# Nanobody recognition of a Tsi6 family immunity protein

The target is a Tsi6 family immunity protein from Capnocytophaga.

Target sequence: MYIPLERNLTRKYFRELLARAIELTEKEIEATPSLLIYKSILNQLYDINKRVVEEGRTFSNEEAHQRYTIGTIAIRYFDGYEGFEYADILTDISYGISKYSNIPES

Starting nanobody, numbered sequentially along the chain: QVQLVESGGGLVQAGGSLRLSCAASGYISSIRAMGWFRQAPGKEREGVAAMDRDGDLALYADSVKGRFTISRDKGKNTVYLQMDSLKPEDTATYYCAAFISTRGSRPEFHWGQGTQVTVSS

All structures and binding outcomes described here are computed predictions, not measurements.

## Round 1: L57→Q/G104→A

Relative to the starting design, which is the first reference, L57→Q/G104→A reduces predicted binding. Nanobody L57 in CDR2 originally rests against target I73, while G104 in CDR3 has no steady partner. The variant cannot be placed reliably on the target. Losing a hydrophobic contact to polar glutamine is a plausible cause, although the two mutations are not separated.

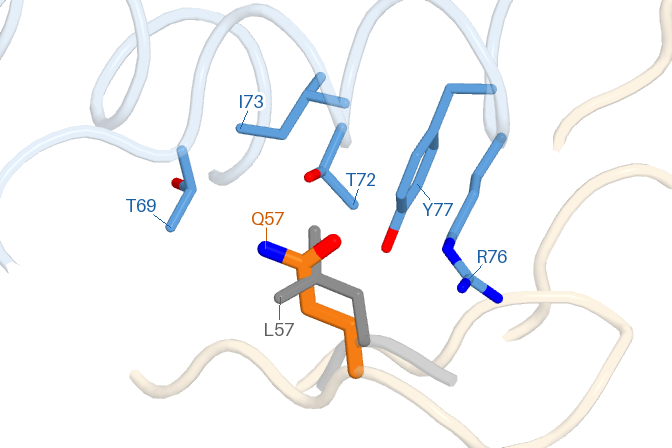
L57→Q near target T69, I73 and Y77, with the old side chain in gray, the new one in orange and target residues in blue. Each close-up shows one of several predicted models, with close polar atoms joined by dashes; only those that persist from model to model count as bonds in the text.

## Round 2: D56→I/F109→L

Against the target, the D56→I/F109→L variant is predicted to perform better than the reference, and replaces it. In CDR2, isoleucine gives up a salt bridge to target R76 but stays against that residue, whose long aliphatic stem can suit a nonpolar neighbor. In CDR3, the smaller L109 only grazes target L35, where phenylalanine made fuller contact. These contacts do not explain the gain.

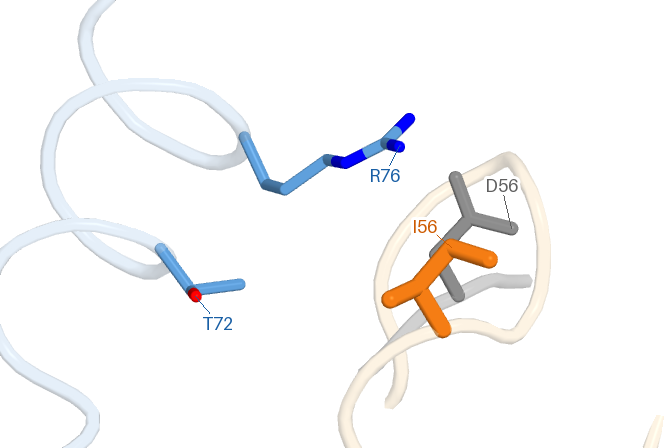
D56→I beside target T72 and R76.

## Round 3: L109→I

The modelled interaction between the target and the L109→I variant is essentially unaffected, so leucine stays. Isoleucine sits more closely against target L35, while nanobody A50 meets target Y77 and nanobody S101 hydrogen-bonds to target D79. The added contacts bring no clear advantage, suggesting that either aliphatic isomer serves here.

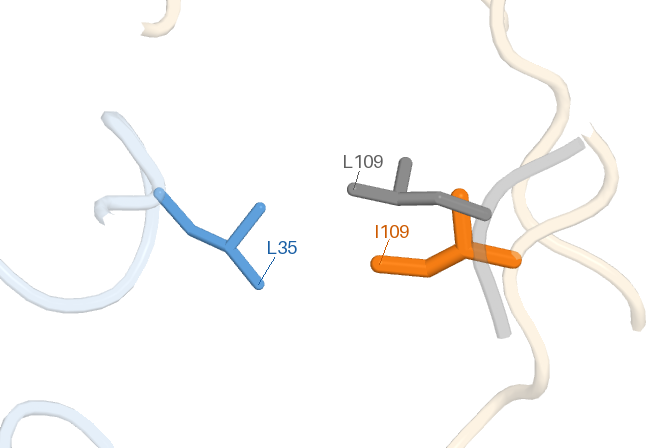
L109→I beside target L35.

## Round 4: M51→V

The effect of M51→V on predicted binding is to improve it, and the variant becomes the reference. This CDR2 position goes from a marginal contact with target Y77 to a backbone hydrogen bond with it. Elsewhere, nanobody R32 bonds to the backbone of target I75, and nanobody R106 meets target F84. The compact, branched valine may act indirectly, by settling the local main chain.

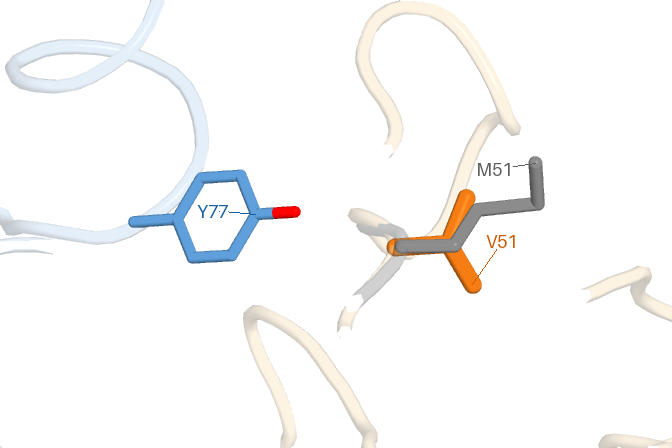
M51→V beside target Y77.

## Round 5: L59→W

Against the target, L59→W is expected to perform far worse than the reference, and is dropped. Leucine at this CDR2 position lies against target I37, whereas the tryptophan variant yields no dependable model of the complex. The fused indole rings may be more than the site can accommodate.

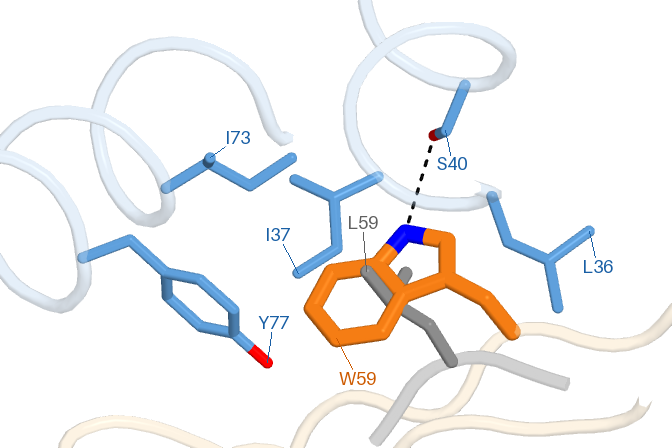
L59→W among target L36, I37, S40, I73 and Y77.

## Round 6: R32→E

The computed interaction with the R32→E variant suffers greatly, and arginine stays. From CDR1, R32 forms a salt bridge with target D79, lies against Y77 and hydrogen-bonds to the target backbone at I75 and F78. Glutamate merely skims this region, and contacts from nanobody V51 and R106 also disappear. The likely reason is that a carboxylate repels D79 and cannot donate hydrogen bonds to backbone carbonyls.

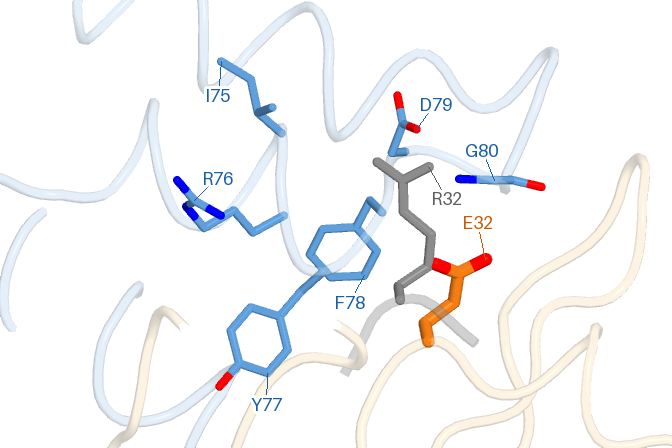
R32→E beside the target stretch from I75 to G80.

## Round 7: V51→W

What V51→W does to predicted binding is reduce it sharply, so valine is kept. The backbone hydrogen bond from nanobody position 51 to target Y77 gives way to a glancing contact. Tryptophan offers the same main-chain groups, so its bulk probably shifts them out of position.

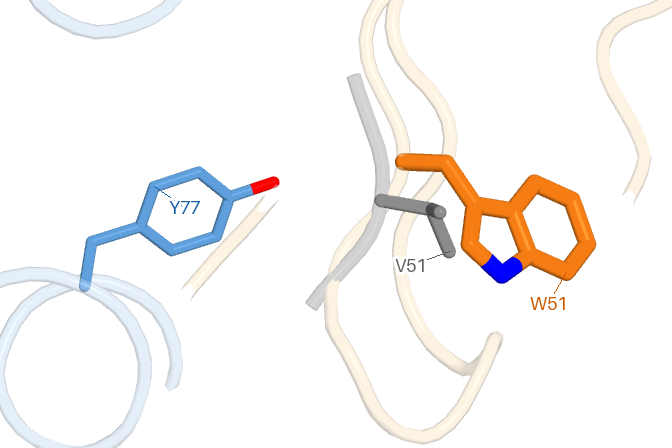
V51→W beside target Y77.

## Round 8: D52→A/S105→I

The D52→A/S105→I variant performs worse than the reference in the predictions, and is set aside. In CDR2, alanine preserves the contacts with target R76 and Y77, including a backbone hydrogen bond. In CDR3, position 105 leaves the fringe of target D79 and F84 for target L24, E28, Y86 and Y38. Nanobody V51 loses its bond to target Y77, and nanobody R106 leaves target F84. A rearranged CDR3 or the missing aspartate could be responsible.

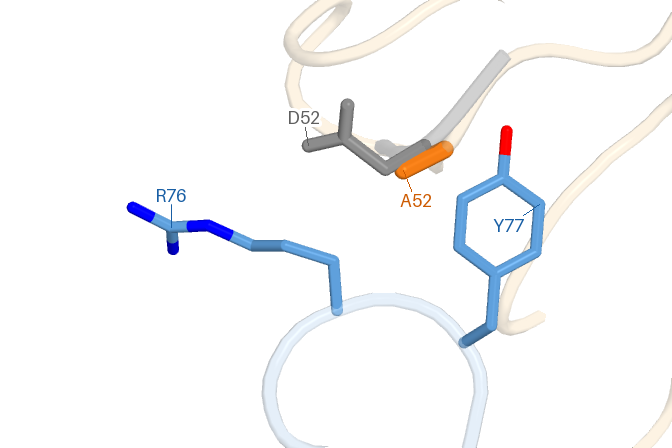
D52→A beside target R76 and Y77.

## Round 9: D52→S/G104→V

The predicted interaction with D52→S/G104→V suffers severely, and the reference stands. Beforehand, nanobody D52 engages target R76 and Y77, while G104 brushes the target around E82. Afterwards, no trustworthy arrangement emerges. Serine removes a negative charge near R76 and valine restricts a flexible loop position, so either may contribute.

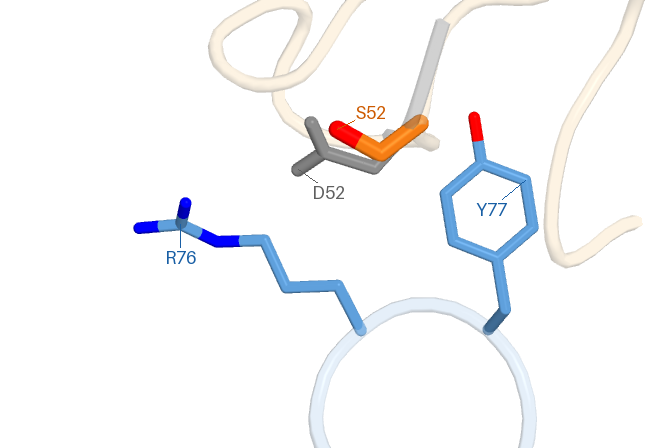
D52→S beside target R76 and Y77.

## Round 10: T102→P/R103→E

Relative to the reference, T102→P/R103→E greatly reduces modelled binding and is discarded. Both CDR3 positions lose their faint contact with target D79, and nanobody R32 loses its bond to target I75. Such modest changes hardly explain the outcome. Proline may distort the loop, or glutamate may be repelled by target D79 and E82.

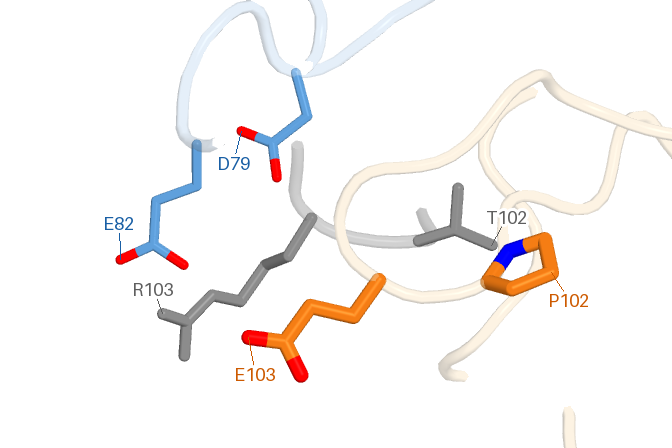
T102→P/R103→E near target D79 and E82.

## Round 11: D52→Q

Against the target, D52→Q is predicted to perform far worse than the reference, so aspartate remains. Where D52 fits against target R76 and Y77, the glutamine variant has no convincing docked position. This single mutation shows that the site itself is sensitive, perhaps to added length, lost charge or both.

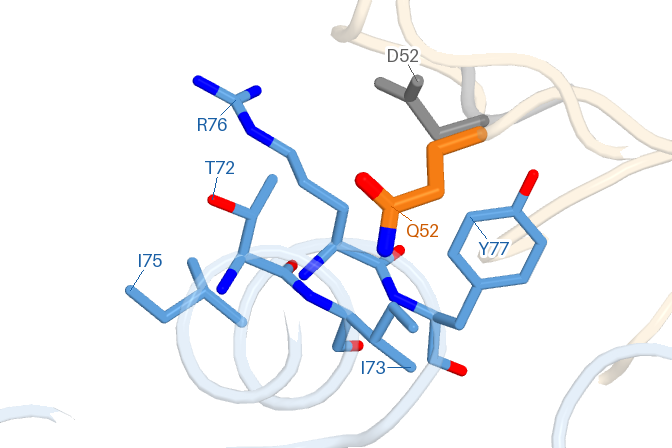
D52→Q, laid onto the earlier design's pose, near target I73, R76 and Y77.

## Round 12: L59→Y

The modelled interaction with L59→Y suffers heavily, and leucine is retained. Tyrosine keeps the contact with target I37 and extends to S40, I73 and Y77, while nanobody D52 gains a salt bridge to target R76. However, nanobody F99 loses target I37. The ring may displace a useful neighbor or bury its hydroxyl without a partner, outweighing the extra contacts.

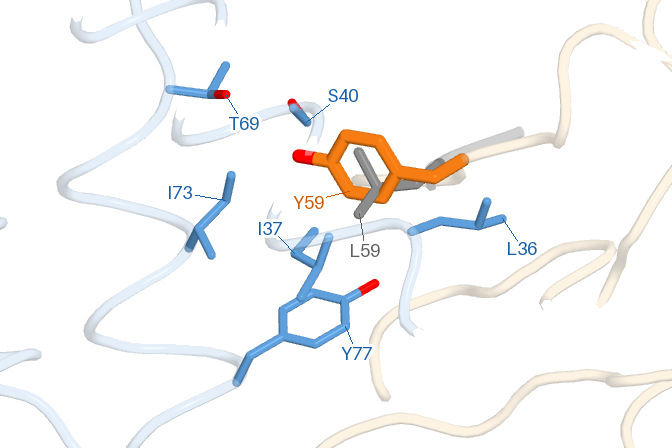
L59→Y among target I37, S40, I73 and Y77.

## Round 13: D54→Y/L57→F

The effect of D54→Y/L57→F on computed binding is a large reduction, and neither CDR2 mutation is kept. Tyrosine forfeits the salt bridge to target R76 and finds no replacement. Phenylalanine keeps the leucine's contacts with target T69, T72 and I73 and spreads onto R76 and Y77. Meanwhile, nanobody R32 loses its salt bridge to target D79, and nanobody D52 its hydrogen bond to target Y77. Lost charge pairing and crowding are both plausible causes.

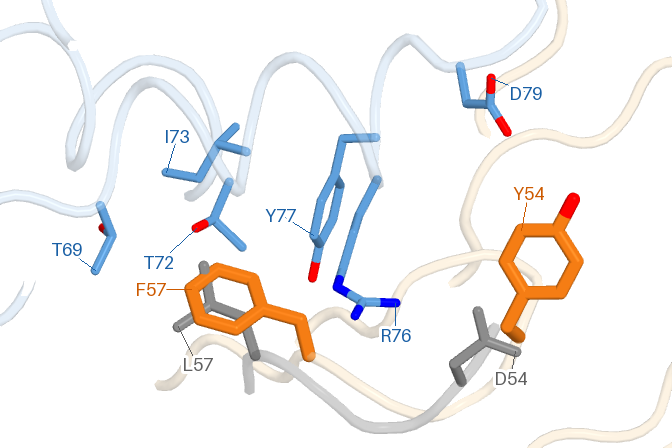
D54→Y/L57→F near target T69, T72, I73, R76 and Y77.

## Round 14: F99→E/S101→K

Against the target, F99→E/S101→K is expected to fare far worse than the reference, which stands. In CDR3, F99 had rested on target I37 and S101 had hydrogen-bonded to target D79. Their replacements only skim the surface. The salt bridge from nanobody R32 is lost, as is the backbone bond between framework G47 and target S34. Placing charges beside a hydrophobic patch probably carries a cost in desolvation, though neither mutation is isolated.

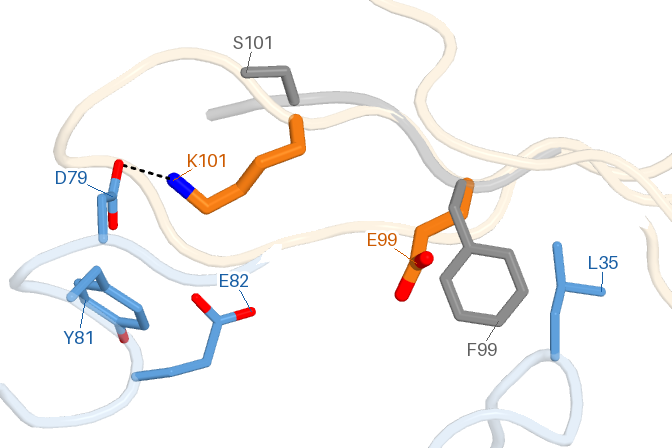
F99→E/S101→K near target L35, D79 and Y81, with the old nanobody laid onto the new pose.

## Round 15: L59→F

The predicted interaction with L59→F is about unchanged, so leucine stays. Phenylalanine reaches beyond target I37 to L36, S40, I73 and Y77, while nanobody R32 loses its bond to target I75. An aromatic ring is therefore tolerated. Tyrosine and tryptophan presumably suffer from their additional size or their polar groups.

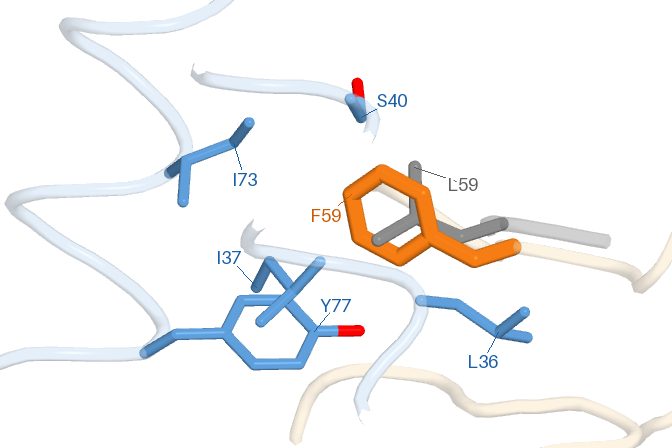
L59→F among target L36, I37, S40, I73 and Y77.

## Round 16: R32→Y/D52→N

Relative to the reference, R32→Y/D52→N sharply reduces predicted binding and is not adopted. The original nanobody residues both contact target Y77, with R32 also paired to target D79, but the variant cannot be docked with confidence. Each mutation removes a charge from a position already shown to be sensitive, so either could account for the loss.

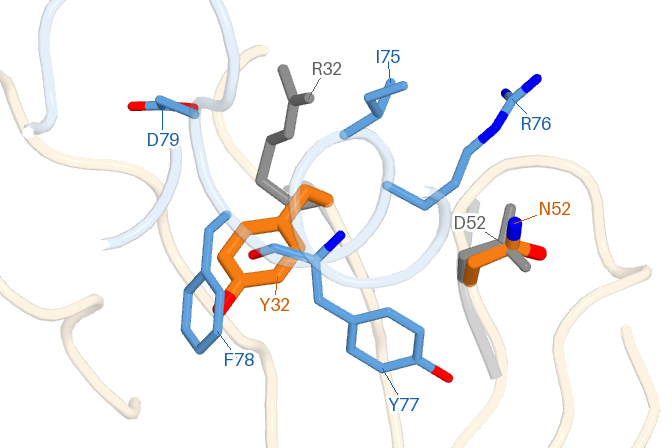
R32→Y/D52→N, laid onto the earlier design's pose, beside target I75 through D79.

## Round 17: S101→V

Against the target, S101→V is predicted to perform better, and becomes the reference. This CDR3 position trades a hydrogen bond with target D79 for nonpolar contact with target F78 and Y81. Nanobody R32 shifts a hydrogen bond from the target backbone at I75 to that at D79, and nanobody R106 loses close contact with target E28. Covering aromatic surface appears to be worth more here than the serine's polar bond.

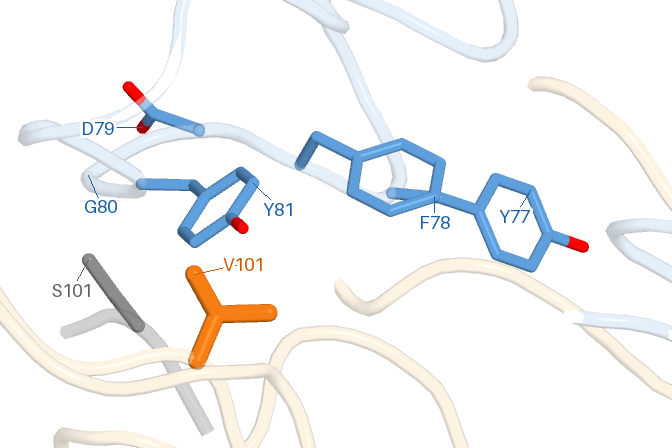
S101→V beside target F78, D79 and Y81.

## Round 18: S29→D/G104→A

The computed interaction with S29→D/G104→A suffers, and the pair is dropped. Position 29 in CDR1 has no lasting target contact in either form. Alanine loses the glycine's main-chain hydrogen bond to target E82, and nanobody P107 moves from target Y81 to F84. The cost could come from this loop shift or from an indirect effect of the added negative charge.

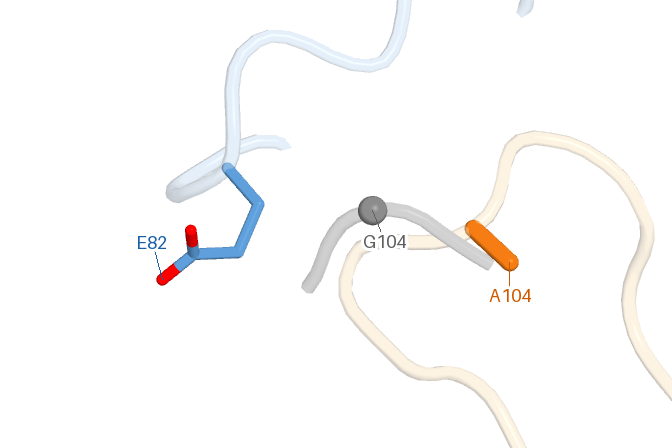
G104→A beside target E82.

## Round 19: R53→S/G104→A

What R53→S/G104→A does to predicted binding is improve it, and both mutations are kept. Position 53 in CDR2 has no steady partner before or after. A104 again loses the bond to target E82 and only brushes Y81, but now nanobody R103 takes up a main-chain bond to E82, and nanobody R106 returns to target E28. Since G104→A appears in both gains and losses, its companion mutation seems to matter, although no direct contact explains the role of S53.

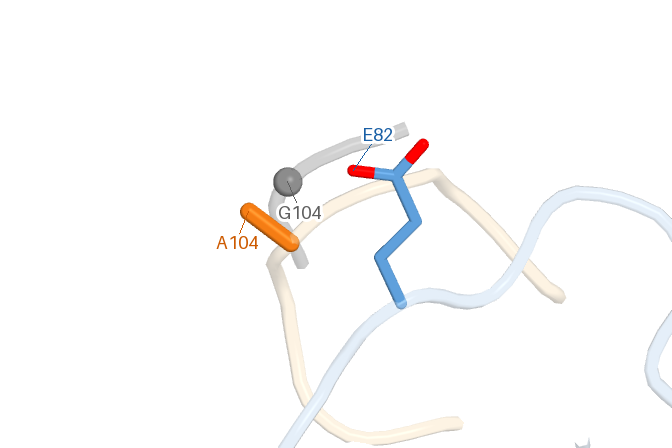
G104→A near target E82.

## The resulting design

The best design carries M51→V/R53→S/D56→I/S101→V/G104→A/F109→L. It is predicted to bind far better than the starting nanobody, with a confidently modelled interface.

Final sequence: QVQLVESGGGLVQAGGSLRLSCAASGYISSIRAMGWFRQAPGKEREGVAAVDSDGILALYADSVKGRFTISRDKGKNTVYLQMDSLKPEDTATYYCAAFIVTRASRPELHWGQGTQVTVSS

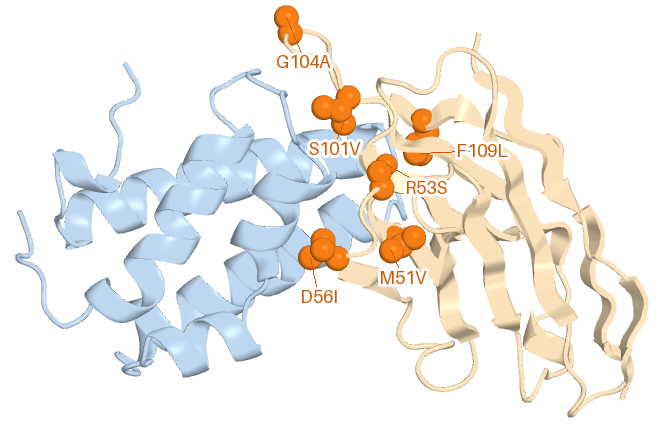
The whole final complex, with the target in pale blue, the nanobody in pale orange and side chains that differ from the start as orange spheres.

## What the target wants from a binder

The predictions favor a binder that surrounds target Y77 and matches the charges on either side of it. Nanobody R32 supplies a positive charge and hydrogen-bond donors for target D79. Nanobody D52 fits against target R76 and Y77, while D54 provides the salt bridge to R76 and position 56 can be nonpolar. In the final model, CDR3 arginines R103 and R106 also pair with target E82 and E28, respectively.

The hydrophobic surfaces favor nonpolar side chains of suitable size. Nanobody L57 covers target I73, leucine or phenylalanine at 59 covers target I37, and leucine or isoleucine at 109 joins framework F37 at target L35. Nanobody F99 spans target L35, I37, Y77 and F78. Valine is preferred at 101, against target F78 and Y81, and at 51, where it probably supports CDR2.

The predictions argue against reversing the charge at nanobody position 32, replacing D52, or placing tryptophan at 51 or 59 or tyrosine at 59. Paired mutations suggest, less directly, keeping D54 and avoiding acidic residues at 99 and 103. Extra contacts from a larger side chain are not favored for their own sake, particularly when they disturb those already in place.